The target is an Asp23/Gls24 family envelope stress response protein from Eubacteriales.

Target sequence: MEKRSNKPVGSIKVSDSVIVKMAELATAEIDGVYCRGQAPAPSNTRSKVLGPVRARLGAETAEIHVDIIVLEGYNAVNVAENVQKSIKSAIQSMTNFTVTKVDVNVAGIKFKESAE

Starting minibinder sequence: SPVEEERAVIIGVTKKSREAMRQAGDTRAAARAQRILDGLQGADKVTQADLDRALARTHRIMMA

All structures and outcomes below are computed, and none has been measured experimentally.

Round 1 mutates the binder from E to D at position 4, in helix 1, and from T to S at position 47, in a loop. Predicted binding is stronger. Neither position holds a steady target contact before or after, and binder K16 loses its hydrogen bond to target N96, so the contacts do not explain the gain. The variant becomes the incumbent.

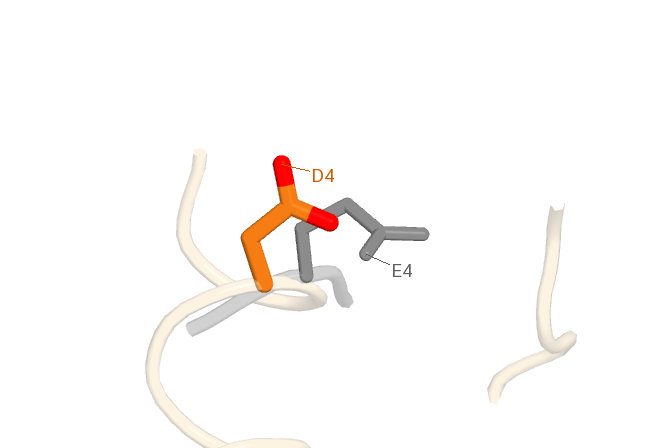
E to D at position 4, with no target residue near enough to draw; close-ups show the old side chain in gray, the new in orange and target residues in blue. In every panel, a dashed line is a polar contact in that particular model; the discussion ignores those that don't recur across predictions.

Round 2 changes A to K at position 20, in helix 1, and H to F at position 59 and R to K at position 60, in helix 3. The modelled interface improves, and all three mutations are retained. H59 packs against target L25 and A26 and hydrogen-bonds to E29. F59 trades that bond for packing on E29 and also reaches A90 and M94, which suggests that a nonpolar ring suits this largely hydrophobic patch, although its effect is not isolated. K20 grazes target S93, and position 60 stays out of contact. Binder V13 gains target M22, and K16 recovers its bond to N96.

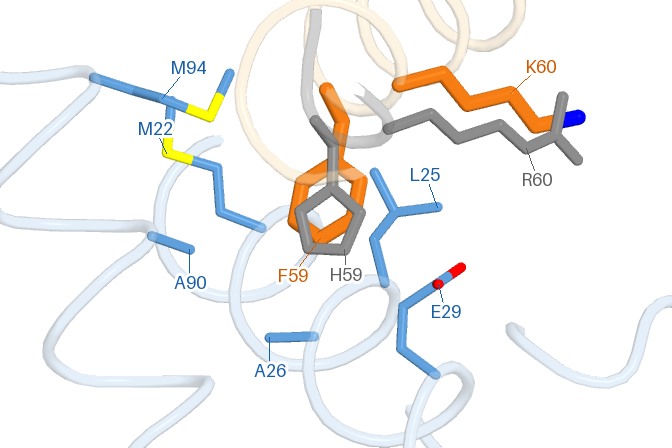
H to F at position 59 and R to K at position 60, with target M22, L25, A26, E29, A90 and M94.

Round 3 alters helix 1, with V to I at position 9 and K to I at position 16. The calculation favors the pair, which joins the incumbent. The larger I9 adds target K13 and S15 to valine's contacts with V14 and V18. I16 gives up lysine's packing on M94 and bond to N96, keeps T95 and picks up target I12. Binder K20 now packs on S93 and hydrogen-bonds to the backbone of Q92 and T95, while E6 loses a bond to target S17. Fuller nonpolar packing and the anchoring of K20 may both contribute.

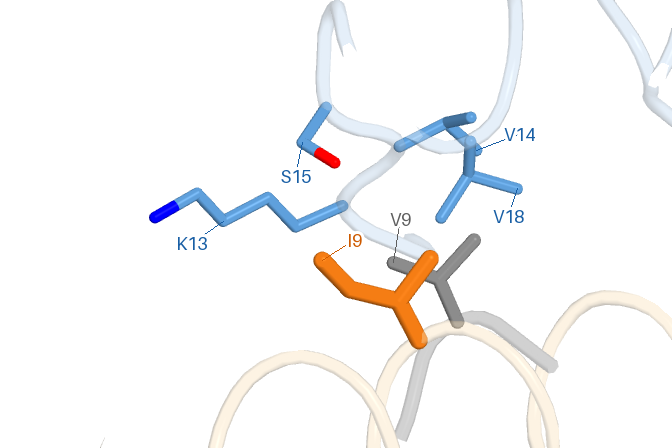
V to I at position 9, with target K13, V14, S15 and V18.

Round 4 introduces I to R at position 16, D to Y at position 52 and F to Y at position 59. Predicted binding is weaker, and the incumbent stands. R16 adds contact with target N96 and a bond to the T95 backbone, and Y59 keeps phenylalanine's partners. However, Y52 in helix 3 replaces a salt bridge to target K21 with packing alone, and binder E6 loses both its own bridge to K21 and its hold on V18. Leaving that lysine without acidic partners plausibly outweighs the additions.

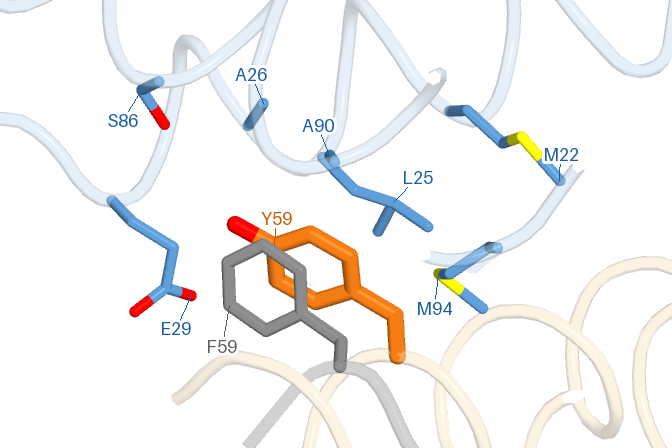
F to Y at position 59, with target M22, L25, A26, E29, S86, A90 and M94.

Round 5 pairs E to A at position 6 with L to R at position 55. The modelled interface deteriorates sharply. The variant cannot be placed reliably, so only the incumbent's contacts offer clues. Alanine cannot reproduce the salt bridge from E6 to target K21. Arginine brings positive charge near that same lysine, at a helix 3 site where leucine packs on V18, K21 and M22.

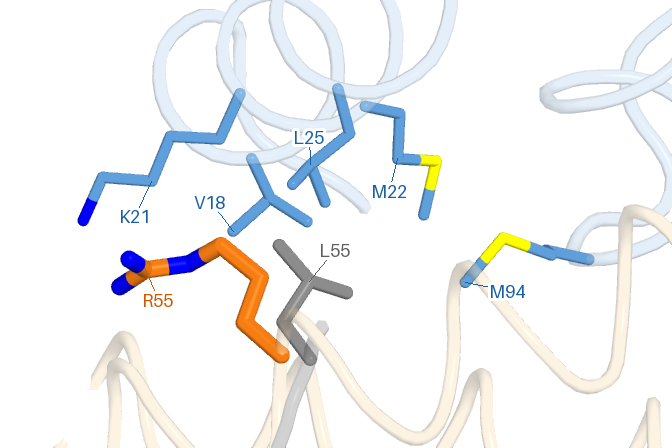
L to R at position 55, overlaid on the incumbent's pose, with target V18, K21, M22, L25 and M94.

Round 6 makes two mutations in helix 3, L to F at position 55 and M to H at position 62. They are strongly disfavored by the calculation. F55 extends leucine's contacts to target L25 and M94, and H62 keeps methionine's packing on S93 and M94 while adding a bond to the S93 backbone. Yet binder I9 loses target S15, and A56 loses L25. The rings may disturb the fit of neighboring residues, but the contacts account poorly for so large a loss.

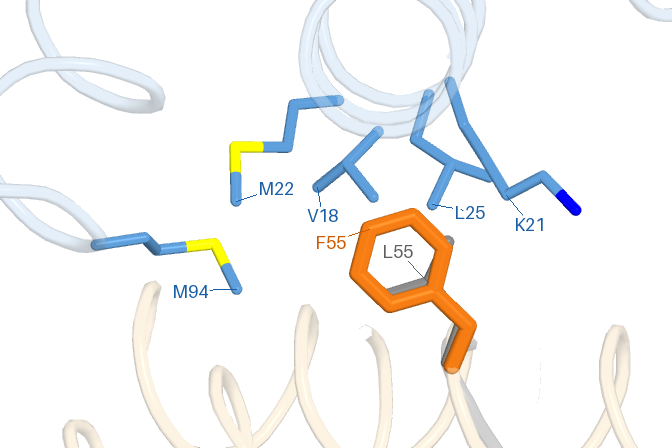
L to F at position 55, with the incumbent overlaid on the new pose, beside target V18, K21, M22, L25 and M94.

Round 7 changes D to N at loop position 26, R to K at position 32 in helix 2, and R to K at position 53 in helix 3. Predicted binding is essentially unchanged. None of these residues, old or new, steadily touches the target, consistent with a neutral result for conservative substitutions. The incumbent is kept.

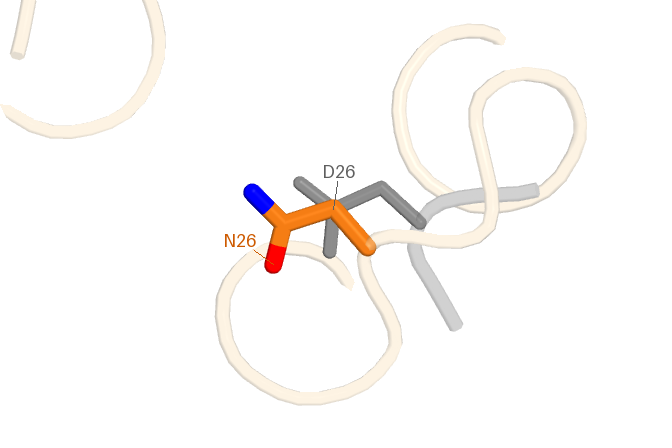
D to N at position 26, with no target residue near enough to draw.

Round 8 tests I to N at position 16 and S to K at position 17. The modelled interface deteriorates markedly. N16 keeps target I12 and bonds to the M94 backbone but loses isoleucine's packing on T95. K17, like serine, only brushes S93 and M94. In helix 3, binder M62 loses target S93 and M94, and M63 loses S89, suggesting that the mutations loosen packing beyond their own helix.

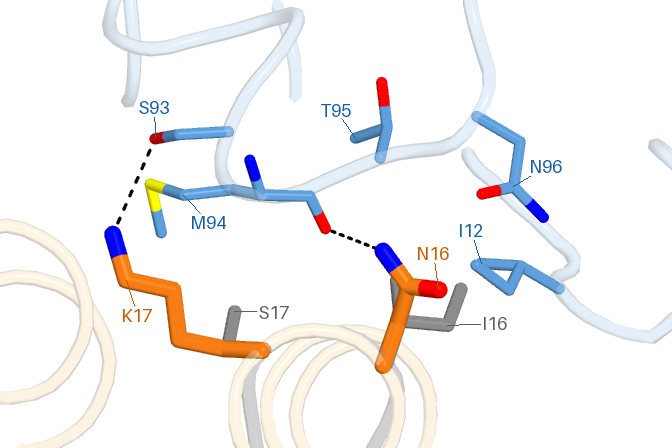
I to N at position 16 and S to K at position 17, with the incumbent overlaid on the new pose, beside target I12 and S93 through N96.

Round 9 combines G to E at position 12 with F to Y at position 59. Predicted binding is much weaker. Glycine's faint contact with target I12 disappears with glutamate, while Y59 packs on the same residues as F59. These small differences do not explain the drop. A charge near I12 or a hydroxyl in the nonpolar patch could be costly, but the two effects cannot be separated.

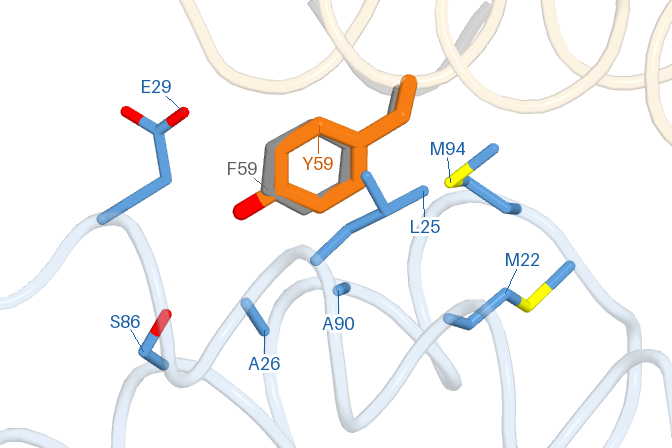
F to Y at position 59, with target M22, L25, A26, E29, S86, A90 and M94.

Round 10 changes E to P at position 6 and F to M at position 59. The calculation heavily disfavors the variant. P6 keeps neither the packing on target V18 nor the salt bridge to K21, and proline may also distort helix 1. M59 gains target M22 but lets go of E29 and A90, and binder M63 loses S89. A flexible chain seems to span this patch less well than the phenyl ring.

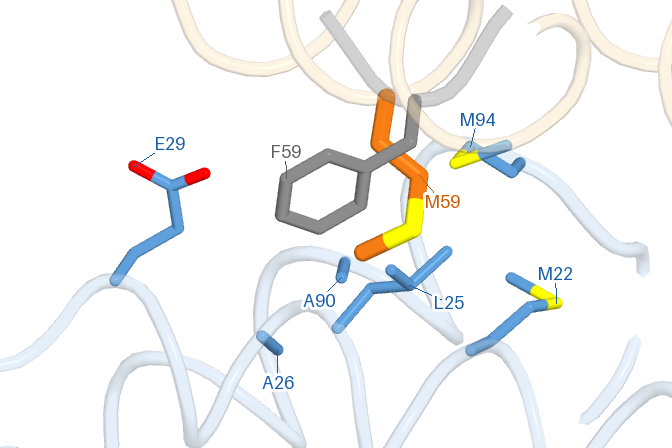
F to M at position 59, with target M22, L25, A26, E29, A90 and M94.

Round 11 brings N in place of E at position 6 and E in place of M at position 63. Predicted binding is far weaker, and no dependable pose emerges. Neutral asparagine cannot form a salt bridge with target K21, and glutamate puts a charge where methionine lies against S89 and A90. Either could be responsible.

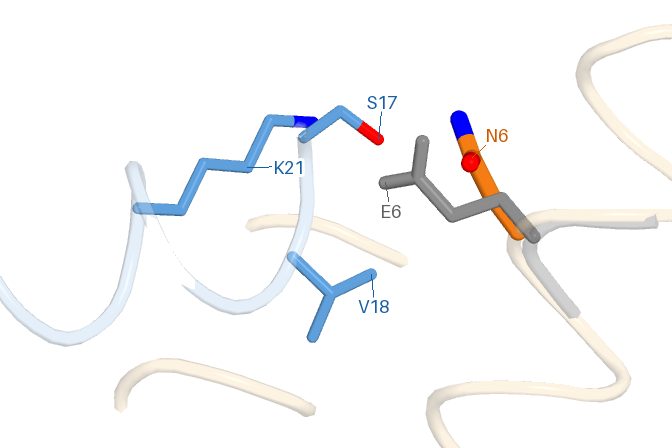
E to N at position 6, overlaid on the incumbent's pose, with target S17, V18 and K21.

Round 12 mutates K to V at position 20 and F to L at position 59. The modelled interface deteriorates severely, leaving the binding geometry uncertain. Valine has no amino group to offer the backbone of target Q92 and T95. Leucine, though hydrophobic, may be too small to cover L25, A26, E29, A90 and M94 as phenylalanine does.

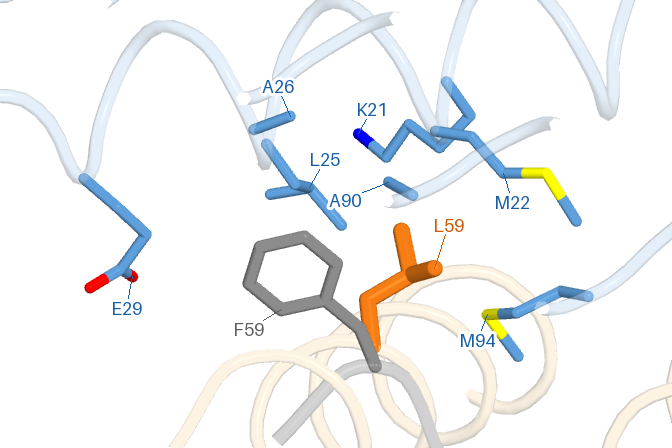
F to L at position 59, with target K21, M22, L25, A26, E29, A90 and M94.

Round 13 tries L to I at position 55 and T to S at position 58. The pair is strongly disfavored by the calculation and yields no trustworthy complex. Isoleucine branches closer to the backbone than leucine, which may spoil the fit against target V18, K21 and M22. Serine lacks the threonine methyl that may help cover M94. Shape, as well as hydrophobicity, appears to matter here.

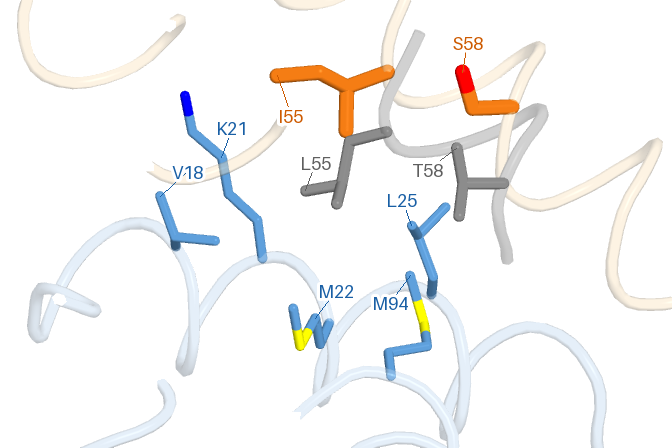
L to I at position 55 and T to S at position 58, overlaid on the incumbent's pose, with target V18, K21, M22, L25 and M94.

Round 14 changes L to E at position 55, F to Y at position 59 and M to A at position 63. Predicted binding weakens greatly, and the pose is unresolved. Glutamate might pair with target K21, but it would also bring charge against V18 and M22. Tyrosine adds a polar group to the nonpolar patch, and alanine removes most of the side chain that meets S89 and A90.

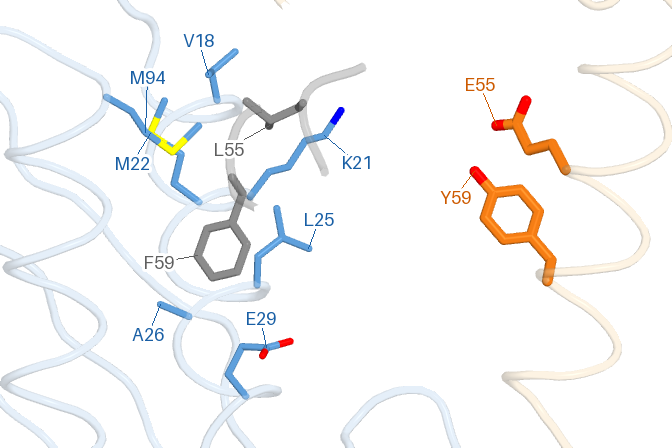
L to E at position 55 and F to Y at position 59, overlaid on the incumbent's pose, with target V18, K21, M22, L25, A26, E29 and M94.

Round 15 makes V to E at position 13 and M to F at position 63. The modelled interface deteriorates steeply, with no credible placement of the binder. In the incumbent, V13 rests against target M22 and M94, where burying a carboxylate is probably expensive. A rigid ring may also fit S89 and A90 less readily than methionine.

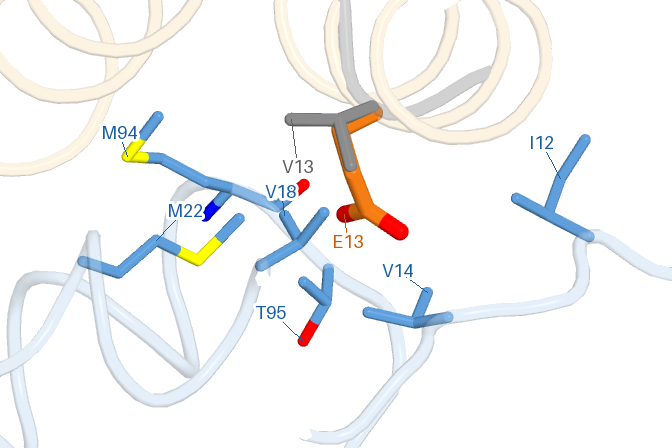
V to E at position 13, overlaid on the incumbent's pose, with target I12, V14, V18, M22, M94 and T95.

Round 16 introduces V to D at position 13 and L to N at position 55. The calculation disfavors this by a wide margin and settles on no reliable pose. Both original residues pack on target M22, one from each contacting helix, so making them polar likely undermines the hydrophobic center of the interface.

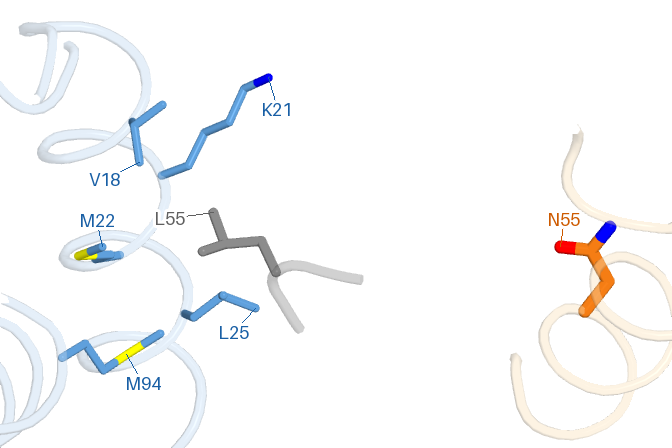
L to N at position 55, overlaid on the incumbent's pose, with target V18, K21, M22, L25 and M94.

Round 17 combines E to M at position 6, D to A at position 52 and L to Q at position 55. Predicted binding is much weaker, and the new contacts cannot be assigned with confidence. The mutations remove both acidic partners of target K21 and put an amide where leucine meets V18 and M22, plausibly costing charge pairing and nonpolar packing together.

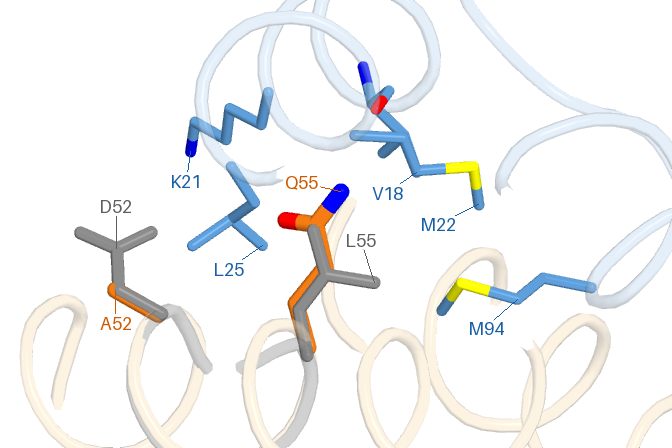
D to A at position 52 and L to Q at position 55, overlaid on the incumbent's pose, with target V18, K21, M22, L25 and M94.

Round 18 changes S to G at position 17 and M to E at position 62. The modelled interface deteriorates drastically, and the binder's position is left in doubt. Serine makes only marginal contact with target S93 and M94, but glycine may destabilize helix 1. Glutamate is probably a poor substitute for methionine against those same residues.

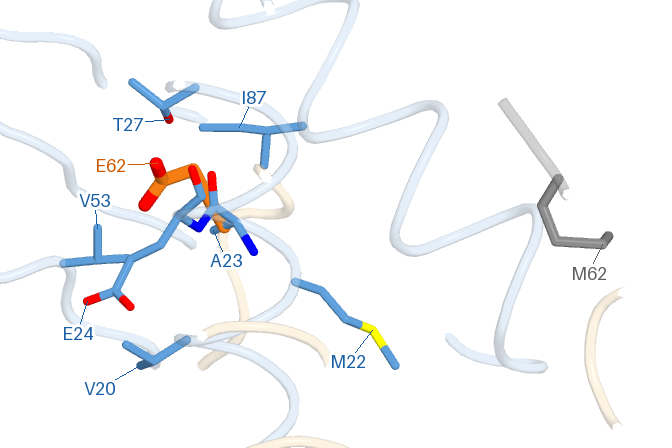
M to E at position 62, overlaid on the incumbent's pose, with target V20, M22, A23, E24, T27, V53 and I87.

The best design is the incumbent from round 3, which carries the mutations of the first three rounds. It has a confidently modelled interface and far stronger predicted binding than the start.

Final sequence: SPVDEERAIIIGVTKISREKMRQAGDTRAAARAQRILDGLQGADKVSQADLDRALARTFKIMMA

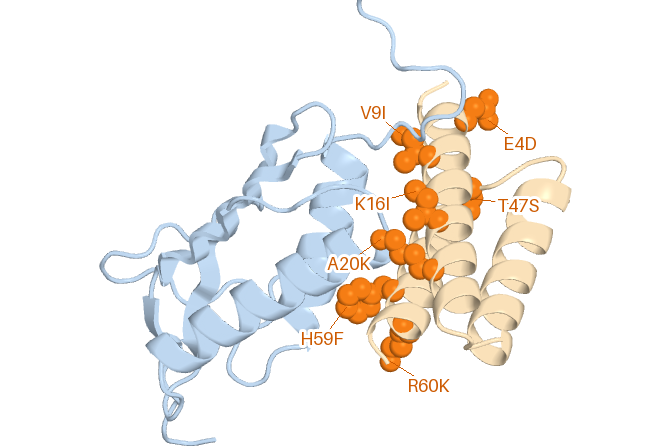
The final complex, with the target in pale blue, the binder in pale orange and side chains that differ from the start as orange spheres.

Against this target, the predictions favor nonpolar packing from helices 1 and 3, flanked by polar anchors. Binder V13, L55 and T58 cover target V18, M22 and M94 between them, and A56 meets L25. Position 59 does best with phenylalanine, spanning L25, A26, E29, A90 and M94. Methionines at 62 and 63 lie against target S89, A90, S93 and M94, while isoleucines at 9 and 16 engage the loops at I12 to S15 and T95. Acidic residues at 6 and 52 pair with target K21, and lysine at 20 bonds to the backbone of Q92 and T95.

The calculations argue against removing the partners of K21, placing charged or polar groups at 13, 55, 62 or 63, reshaping L55 even conservatively, and exchanging F59 for tyrosine, methionine or leucine. Because every round combines mutations, these preferences for individual positions remain inferences.